Client: What chemical problem does this site on the DUF3224 domain-containing protein from Actinomycetes pose?

Target: MFTAAFDQSTGMGTYVAMESFEGALHGRSGAFNFAHSATTSGEDRQGEFFVIVPGSGTSELAGITGAGGITVDADGTHRIWFDYDLGK

Starting 90-residue minibinder: SNRAEFDLDDPDVIVSSGLPAKLNYDDGGPKHGINELEAYRVLRRALRISREPDPRAKLREYLREAARRFDATISFSLSPGLLIVTITAN

Predicted starting complex, target first:
Amino acid sequence: MFTAAFDQSTGMGTYVAMESFEGALHGRSGAFNFAHSATTSGEDRQGEFFVIVPGSGTSELAGITGAGGITVDADGTHRIWFDYDLGK
Amino acid sequence: SNRAEFDLDDPDVIVSSGLPAKLNYDDGGPKHGINELEAYRVLRRALRISREPDPRAKLREYLREAARRFDATISFSLSPGLLIVTITAN
Repeated sequence: MFTAAFDQSTGMGTYVAMESFEGALHGRSGAFNFAHSATTSGEDRQGEFFVIVPGSGTSELAGITGAGGITVDADGTHRIWFDYDLGK
Repeated sequence: SNRAEFDLDDPDVIVSSGLPAKLNYDDGGPKHGINELEAYRVLRRALRISREPDPRAKLREYLREAARRFDATISFSLSPGLLIVTITAN
């Protein structure tokens, strides 16, 4: 689920989302969920909340917890990052 | 270090909005709904349409097409100065 509200005059948007990742982190394969919200003009994010959902990790990512975020590079590339722990 | 970073345009990166992940990488029509970058692009287009004169019909049509494409339910609310859009994967 993804919900966003936009101020039409400024284009400033506020969103909340429940999302999933599937792939590998440093050679460990699996999936997990994360919750993400922010207010953004498209370039930076204010009030960003980003948490890996405890208990959502699968396979080699079982037990994953942590945080993350989204950045936009100078060339407009959107990147997602995770700061995570596998709990032992 | 336990920090990993990904380009959201990278075809090997799978980030999906609103689903428990059961993903198919190469075909089979994913049952995952819309990913974050796709959602962002849909929402940006909806915002642009909402600023046009008399936008409701075009906005409704665009979001219905996006909903079919991504196997999602998309609704909107347009009031003075405010657009709200909700995307829910089916």

Consultant: The site is mostly beta strand, so a binder must satisfy backbone hydrogen bonds while covering aromatic side chains interspersed with charged ones. The structures here are computed, and every verdict on binding is a prediction from a modeled interface, not a measurement. Each candidate is built on the best design so far, the incumbent, and compared with it.

Client: What does E5D/F6Y do in the binder's first strand?

Consultant: Predicted affinity stays about level. The shorter aspartate still touches target W81 but loses the salt bridge to target R79. Tyrosine keeps the ring's contacts with target F21, L25 and F82 and adds a hydrogen bond to the backbone of target A24. Gain and loss may cancel, and the starting design remains the incumbent.

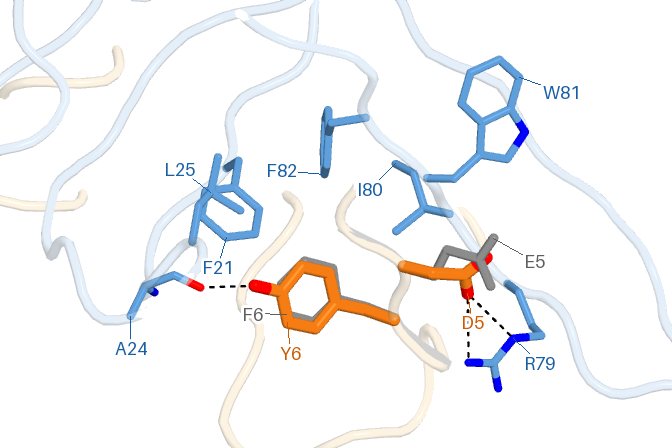
E5D/F6Y, with old side chains gray, new ones orange and target residues, including F21, A24, R79 and W81, blue. The close-ups each come from a single predicted structure, whose polar contacts are dashed; the text follows the consensus of the predictions, so the two can differ.

Client: And V13I/Y40L?

Consultant: This pair is expected to enhance affinity and becomes the incumbent. In a binder loop, isoleucine reaches target F21, where valine has no steady partner. On the binder's helix, tyrosine's contact with target H78 gives way to leucine's with target F2 and Y15. Both plausibly improve the nonpolar fit against aromatic rings, though neither can be credited alone.

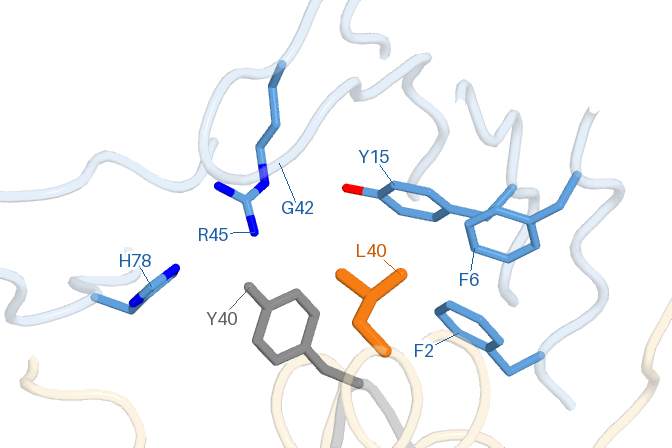
Y40L with target F2, Y15 and H78.

Client: How does V15I/S50D fare?

Consultant: Predicted affinity falls sharply, so it is dropped. Isoleucine in the binder's second strand keeps valine's contact with target F34 and adds target I80. Aspartate on the helix still hydrogen-bonds to target Q8, but the bond from its backbone disappears. Crowding at one position or a poorly accommodated charge at the other could be responsible.

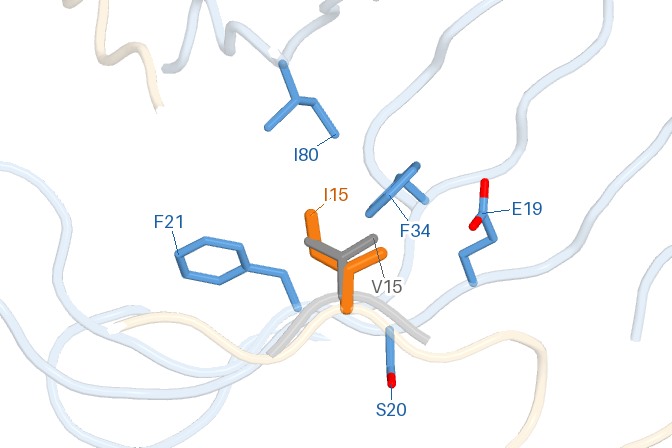
V15I with target F21, F34 and I80.

Client: What about I14L?

Consultant: No real change in affinity is expected, and the incumbent stays. This second-strand residue loses its side-chain contact with target E22 but keeps their backbone hydrogen bond, which may be the more important link.

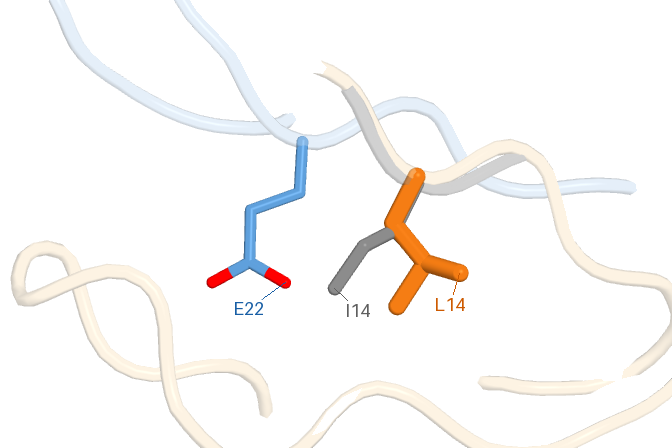
I14L beside target E22.

Client: What happens with R44V?

Consultant: It is expected to reduce affinity greatly. Arginine reaches from the binder's helix to hydrogen-bond with the backbone of target G11, whereas valine finds no lasting contact. Binder E36 also loses its hold on target Y15 and H36. The long polar side chain may help seat this helix, and it is retained.

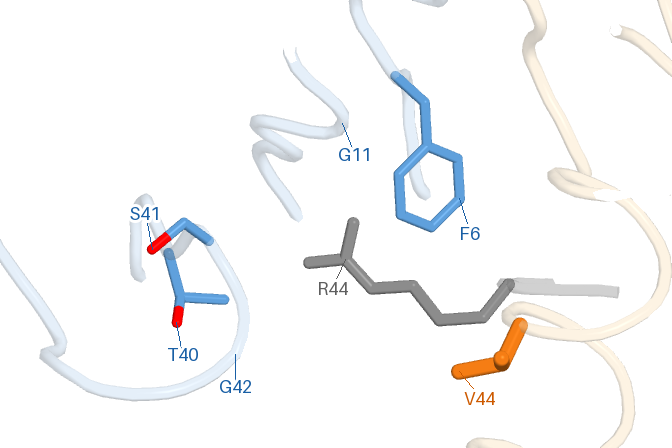
R44V with target F6, G11 and T40.

Client: And L19F, in a binder loop?

Consultant: Predicted affinity hardly moves, so leucine stays. It only grazes target S20 and N33, and phenylalanine likewise skims target M1, M18 and N33. The larger ring apparently finds no pocket to fill.

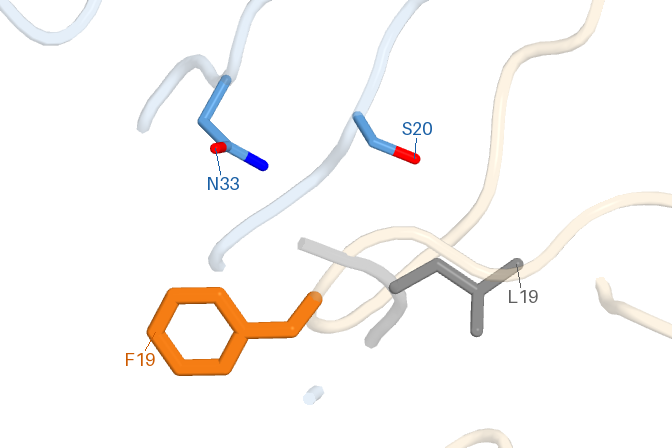
L19F near target S20 and N33.

Client: How about I14R/L78I?

Consultant: Predicted affinity falls, and the pair is set aside. Arginine keeps the backbone bond to target E22 but loses the packing and forms no salt bridge. In the binder's third strand, position 78 loses a faint contact with target Q8. Since I14L sheds the same packing harmlessly, the contacts leave the decline unexplained.

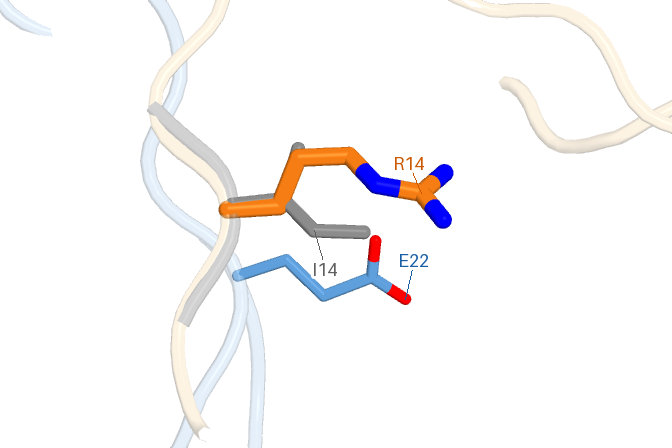
I14R beside target E22.

Client: What does I84L do?

Consultant: It is expected to leave affinity much the same. Isoleucine in the binder's fourth strand rests on target A5, while leucine only brushes target T3, A4 and A5. Close packing seems dispensable here, and the incumbent stands.

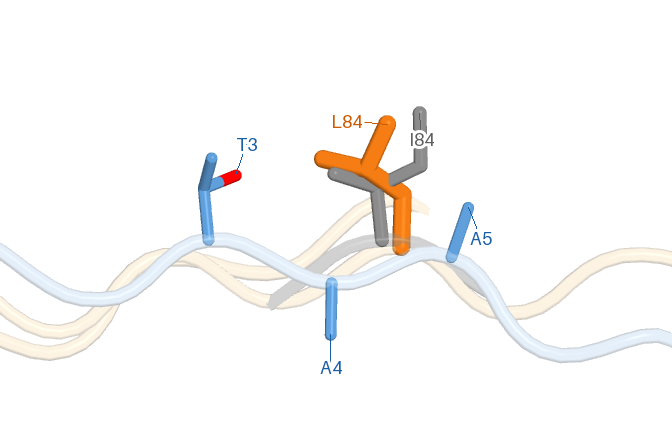
I84L with target T3, A4 and A5.

Client: And G81A/L82F?

Consultant: Predicted affinity holds steady, so neither is adopted. Alanine in the binder's loop keeps the backbone pairing with target Q8 but loses glycine's other bond to it. At position 82, a backbone bond to that glutamine gives way to packing against target A5, F6 and D7. Added surface may simply offset lost hydrogen bonds.

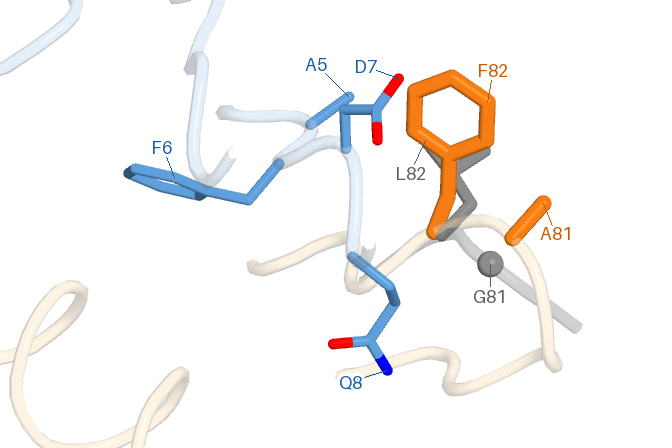
G81A/L82F with target A5, F6, D7 and Q8.

Client: What comes of L47M/L83I?

Consultant: Expected affinity is about equal, and the incumbent remains. Methionine on the helix still covers target F6, while touching target G11 instead of Q8. Binder position 83 keeps its backbone bond to target F6. These conservative swaps appear to preserve both roles.

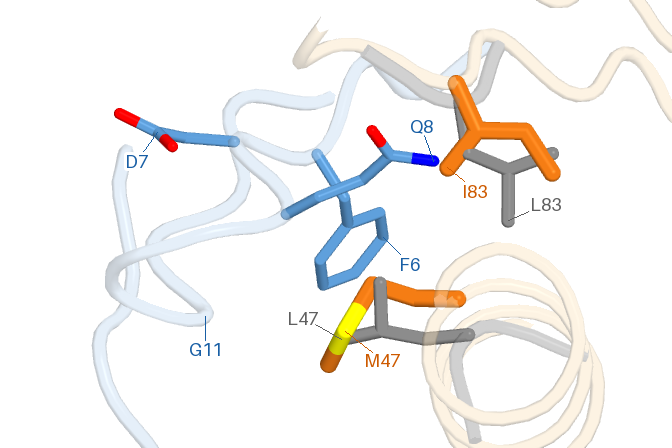
L47M/L83I with target F6, Q8 and G11.

Client: And L37I/T86V?

Consultant: Predicted affinity is essentially unchanged, so the pair is not kept. Isoleucine on the helix retains target H78 and adds target I70. In the fourth strand, threonine touches target M1 and hydrogen-bonds to target T3; valine, similar in shape but lacking the hydroxyl, just leans on the latter.

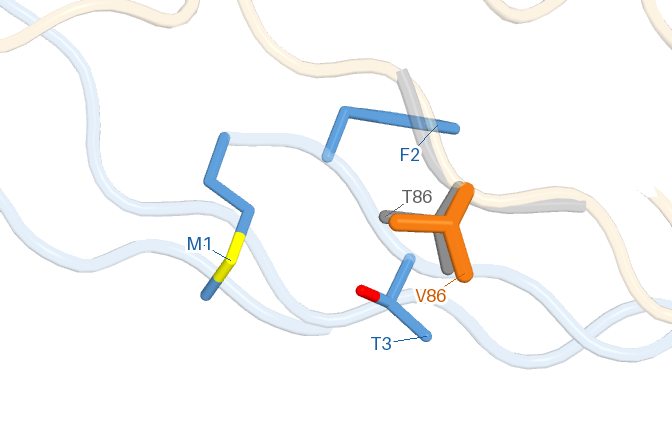
T86V with target M1, F2 and T3.

Client: How does S17E fare?

Consultant: This mutation is expected to reduce affinity and is dropped. Serine, ending the binder's second strand, pairs with the backbone of target M1 and hydrogen-bonds to target E19. Glutamate loses both bonds and presses against that acidic residue. Extra bulk, perhaps compounded by charge repulsion, is a plausible cause.

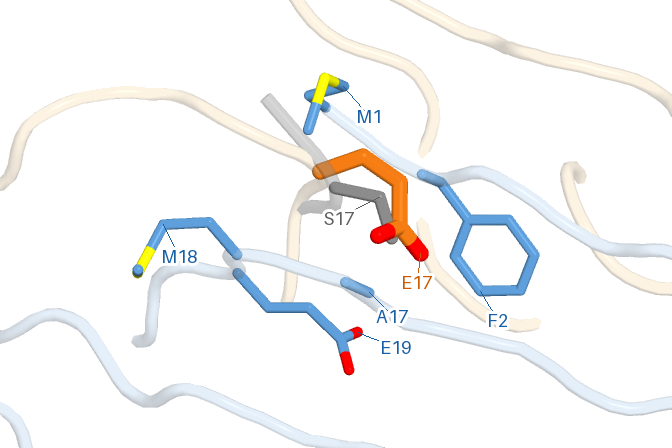
S17E with target M1, F2 and E19.

Client: What about L47A?

Consultant: Predicted affinity falls steeply, so leucine stays. It spans target F6 and Q8, while alanine reaches only the phenylalanine, and binder R44 loses its bond to target G11. In this incumbent, a long side chain may help brace the helix, consistent with methionine being tolerated.

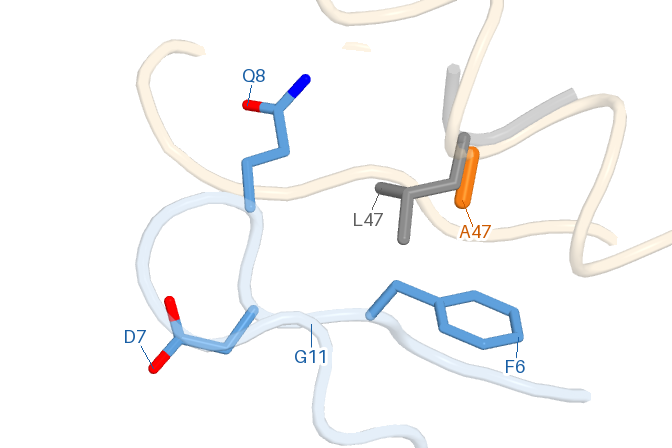
L47A with target F6, Q8 and G11.

Client: And L23D/H32R?

Consultant: Predicted affinity rises, making this the incumbent. Neither loop position has a steady target contact before or after. Elsewhere, binder P30 meets target E22 and binder S17 slips off target F2. A change in loop shape is possible, but the contacts do not explain the gain.

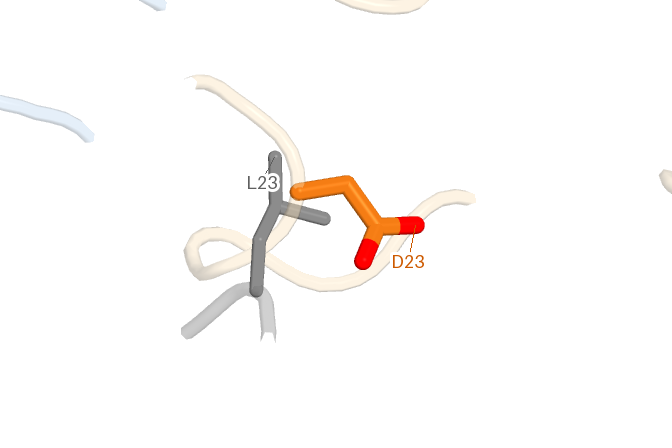
L23D, with no target residue near enough to draw.

Client: What does S17K/S75P do?

Consultant: It is expected to reduce affinity severely and is discarded. Where serine now only skirts the target, lysine lies against target F2 and E19 and forms a salt bridge with the latter. Binder position 75 has no steady contact either way, but proline removes a backbone hydrogen-bond donor and could disrupt the third strand. Lysine's bulk may also cost something, as glutamate's seems to.

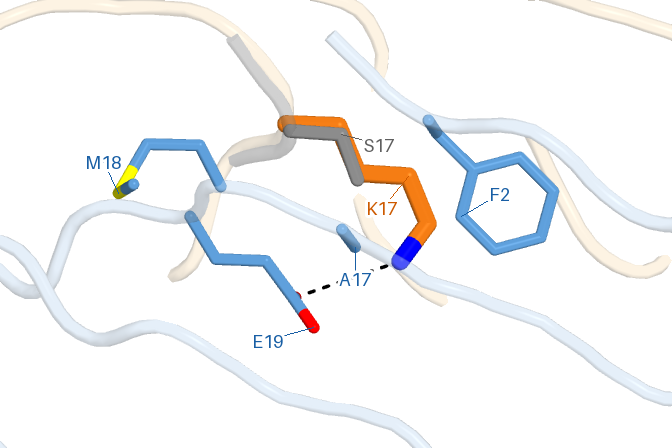
S17K with target F2 and E19.

Client: How about V15A?

Consultant: Predicted affinity falls a long way, and valine is retained. Alanine loses the contact with target F34, binder I13 leaves target F21, and binder I14 loses its backbone bond to target E22. Valine's branched side chain probably anchors this whole stretch.

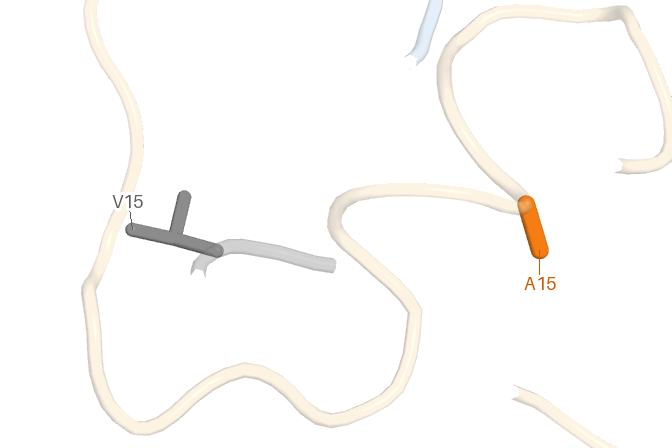
V15A, with the old binder laid onto the new pose and no target residue near enough to draw.

Client: And L43G?

Consultant: It is expected to enhance affinity and is carried forward. Leucine on the helix contacts target F2, A4 and F6, whereas glycine scarcely reaches the last. Meanwhile, binder I87 meets target F2, binder E36 meets target E19, and binder R3 gains a salt bridge to target D83. Removing bulk may let the partners settle differently, but that is tentative, since glycine usually destabilizes helices.

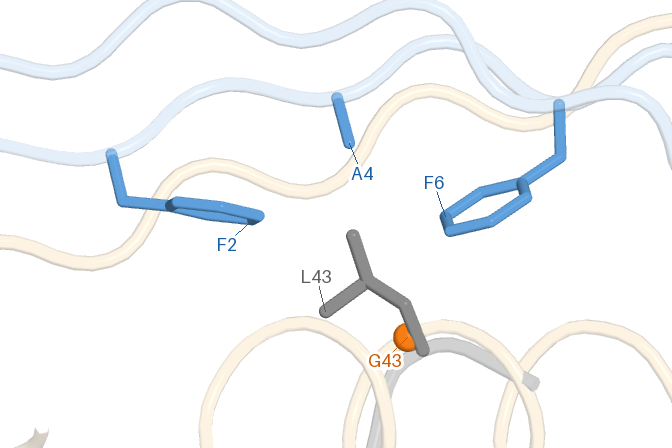
L43G with target F2, A4 and F6.

Client: What happens with E36A/L47A?

Consultant: Predicted affinity is about the same, so the incumbent stays. Alanine at helix position 36 keeps target F2 but gives up hydrogen bonds to target Y15 and H36 and a salt bridge to target R45. It also removes a like charge beside target E19. Position 47 again loses target Q8, and binder R44 loses its bonds to the target backbone. L47A alone is costly in the earlier incumbent, so either E36A or the glycine now at 43 may compensate.

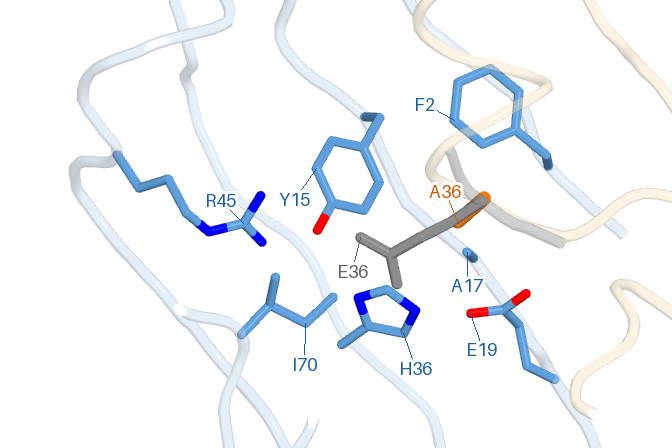
E36A with target F2, Y15, E19, H36 and R45.

Client: Which design is best overall?

Consultant: The one carrying V13I/L23D/H32R/Y40L/L43G. Its predicted affinity is far above the starting design's, and its interface is modeled with confidence.

Final sequence: SNRAEFDLDDPDIIVSSGLPAKDNYDDGGPKRGINELEALRVGRRALRISREPDPRAKLREYLREAARRFDATISFSLSPGLLIVTITAN

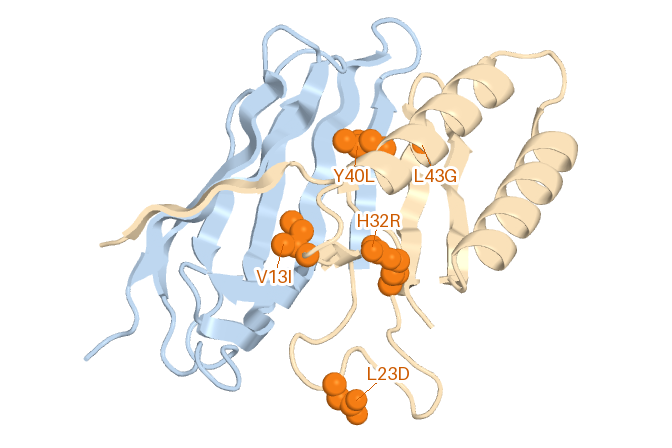
The final complex, with the target pale blue, the binder pale orange and side chains that differ from the start as orange spheres.

Client: So what does this target want from a binder?

Consultant: The predictions favor backbone pairing through the binder's first, second and fourth strands, supported by nonpolar side chains. That means an aromatic ring at binder position 6 against target F21, L25 and F82, valine at 15 against target F34, and isoleucine at 13 together with leucine at 40 against target F21, F2 and Y15.

On the binder's helix, they favor arginine at 44, glycine over leucine at 43, and a long nonpolar residue as the safer choice at 47. Serine remains preferred at 17 and 50, and the charged loop pair D23 and R32 appears to help indirectly. Binder positions 14, 19 and 84 tolerate the nonpolar swaps tried.

They argue against shrinking binder residues 15 or 44, placing glutamate at 17, and the combinations V15I/S50D, I14R/L78I and S17K/S75P.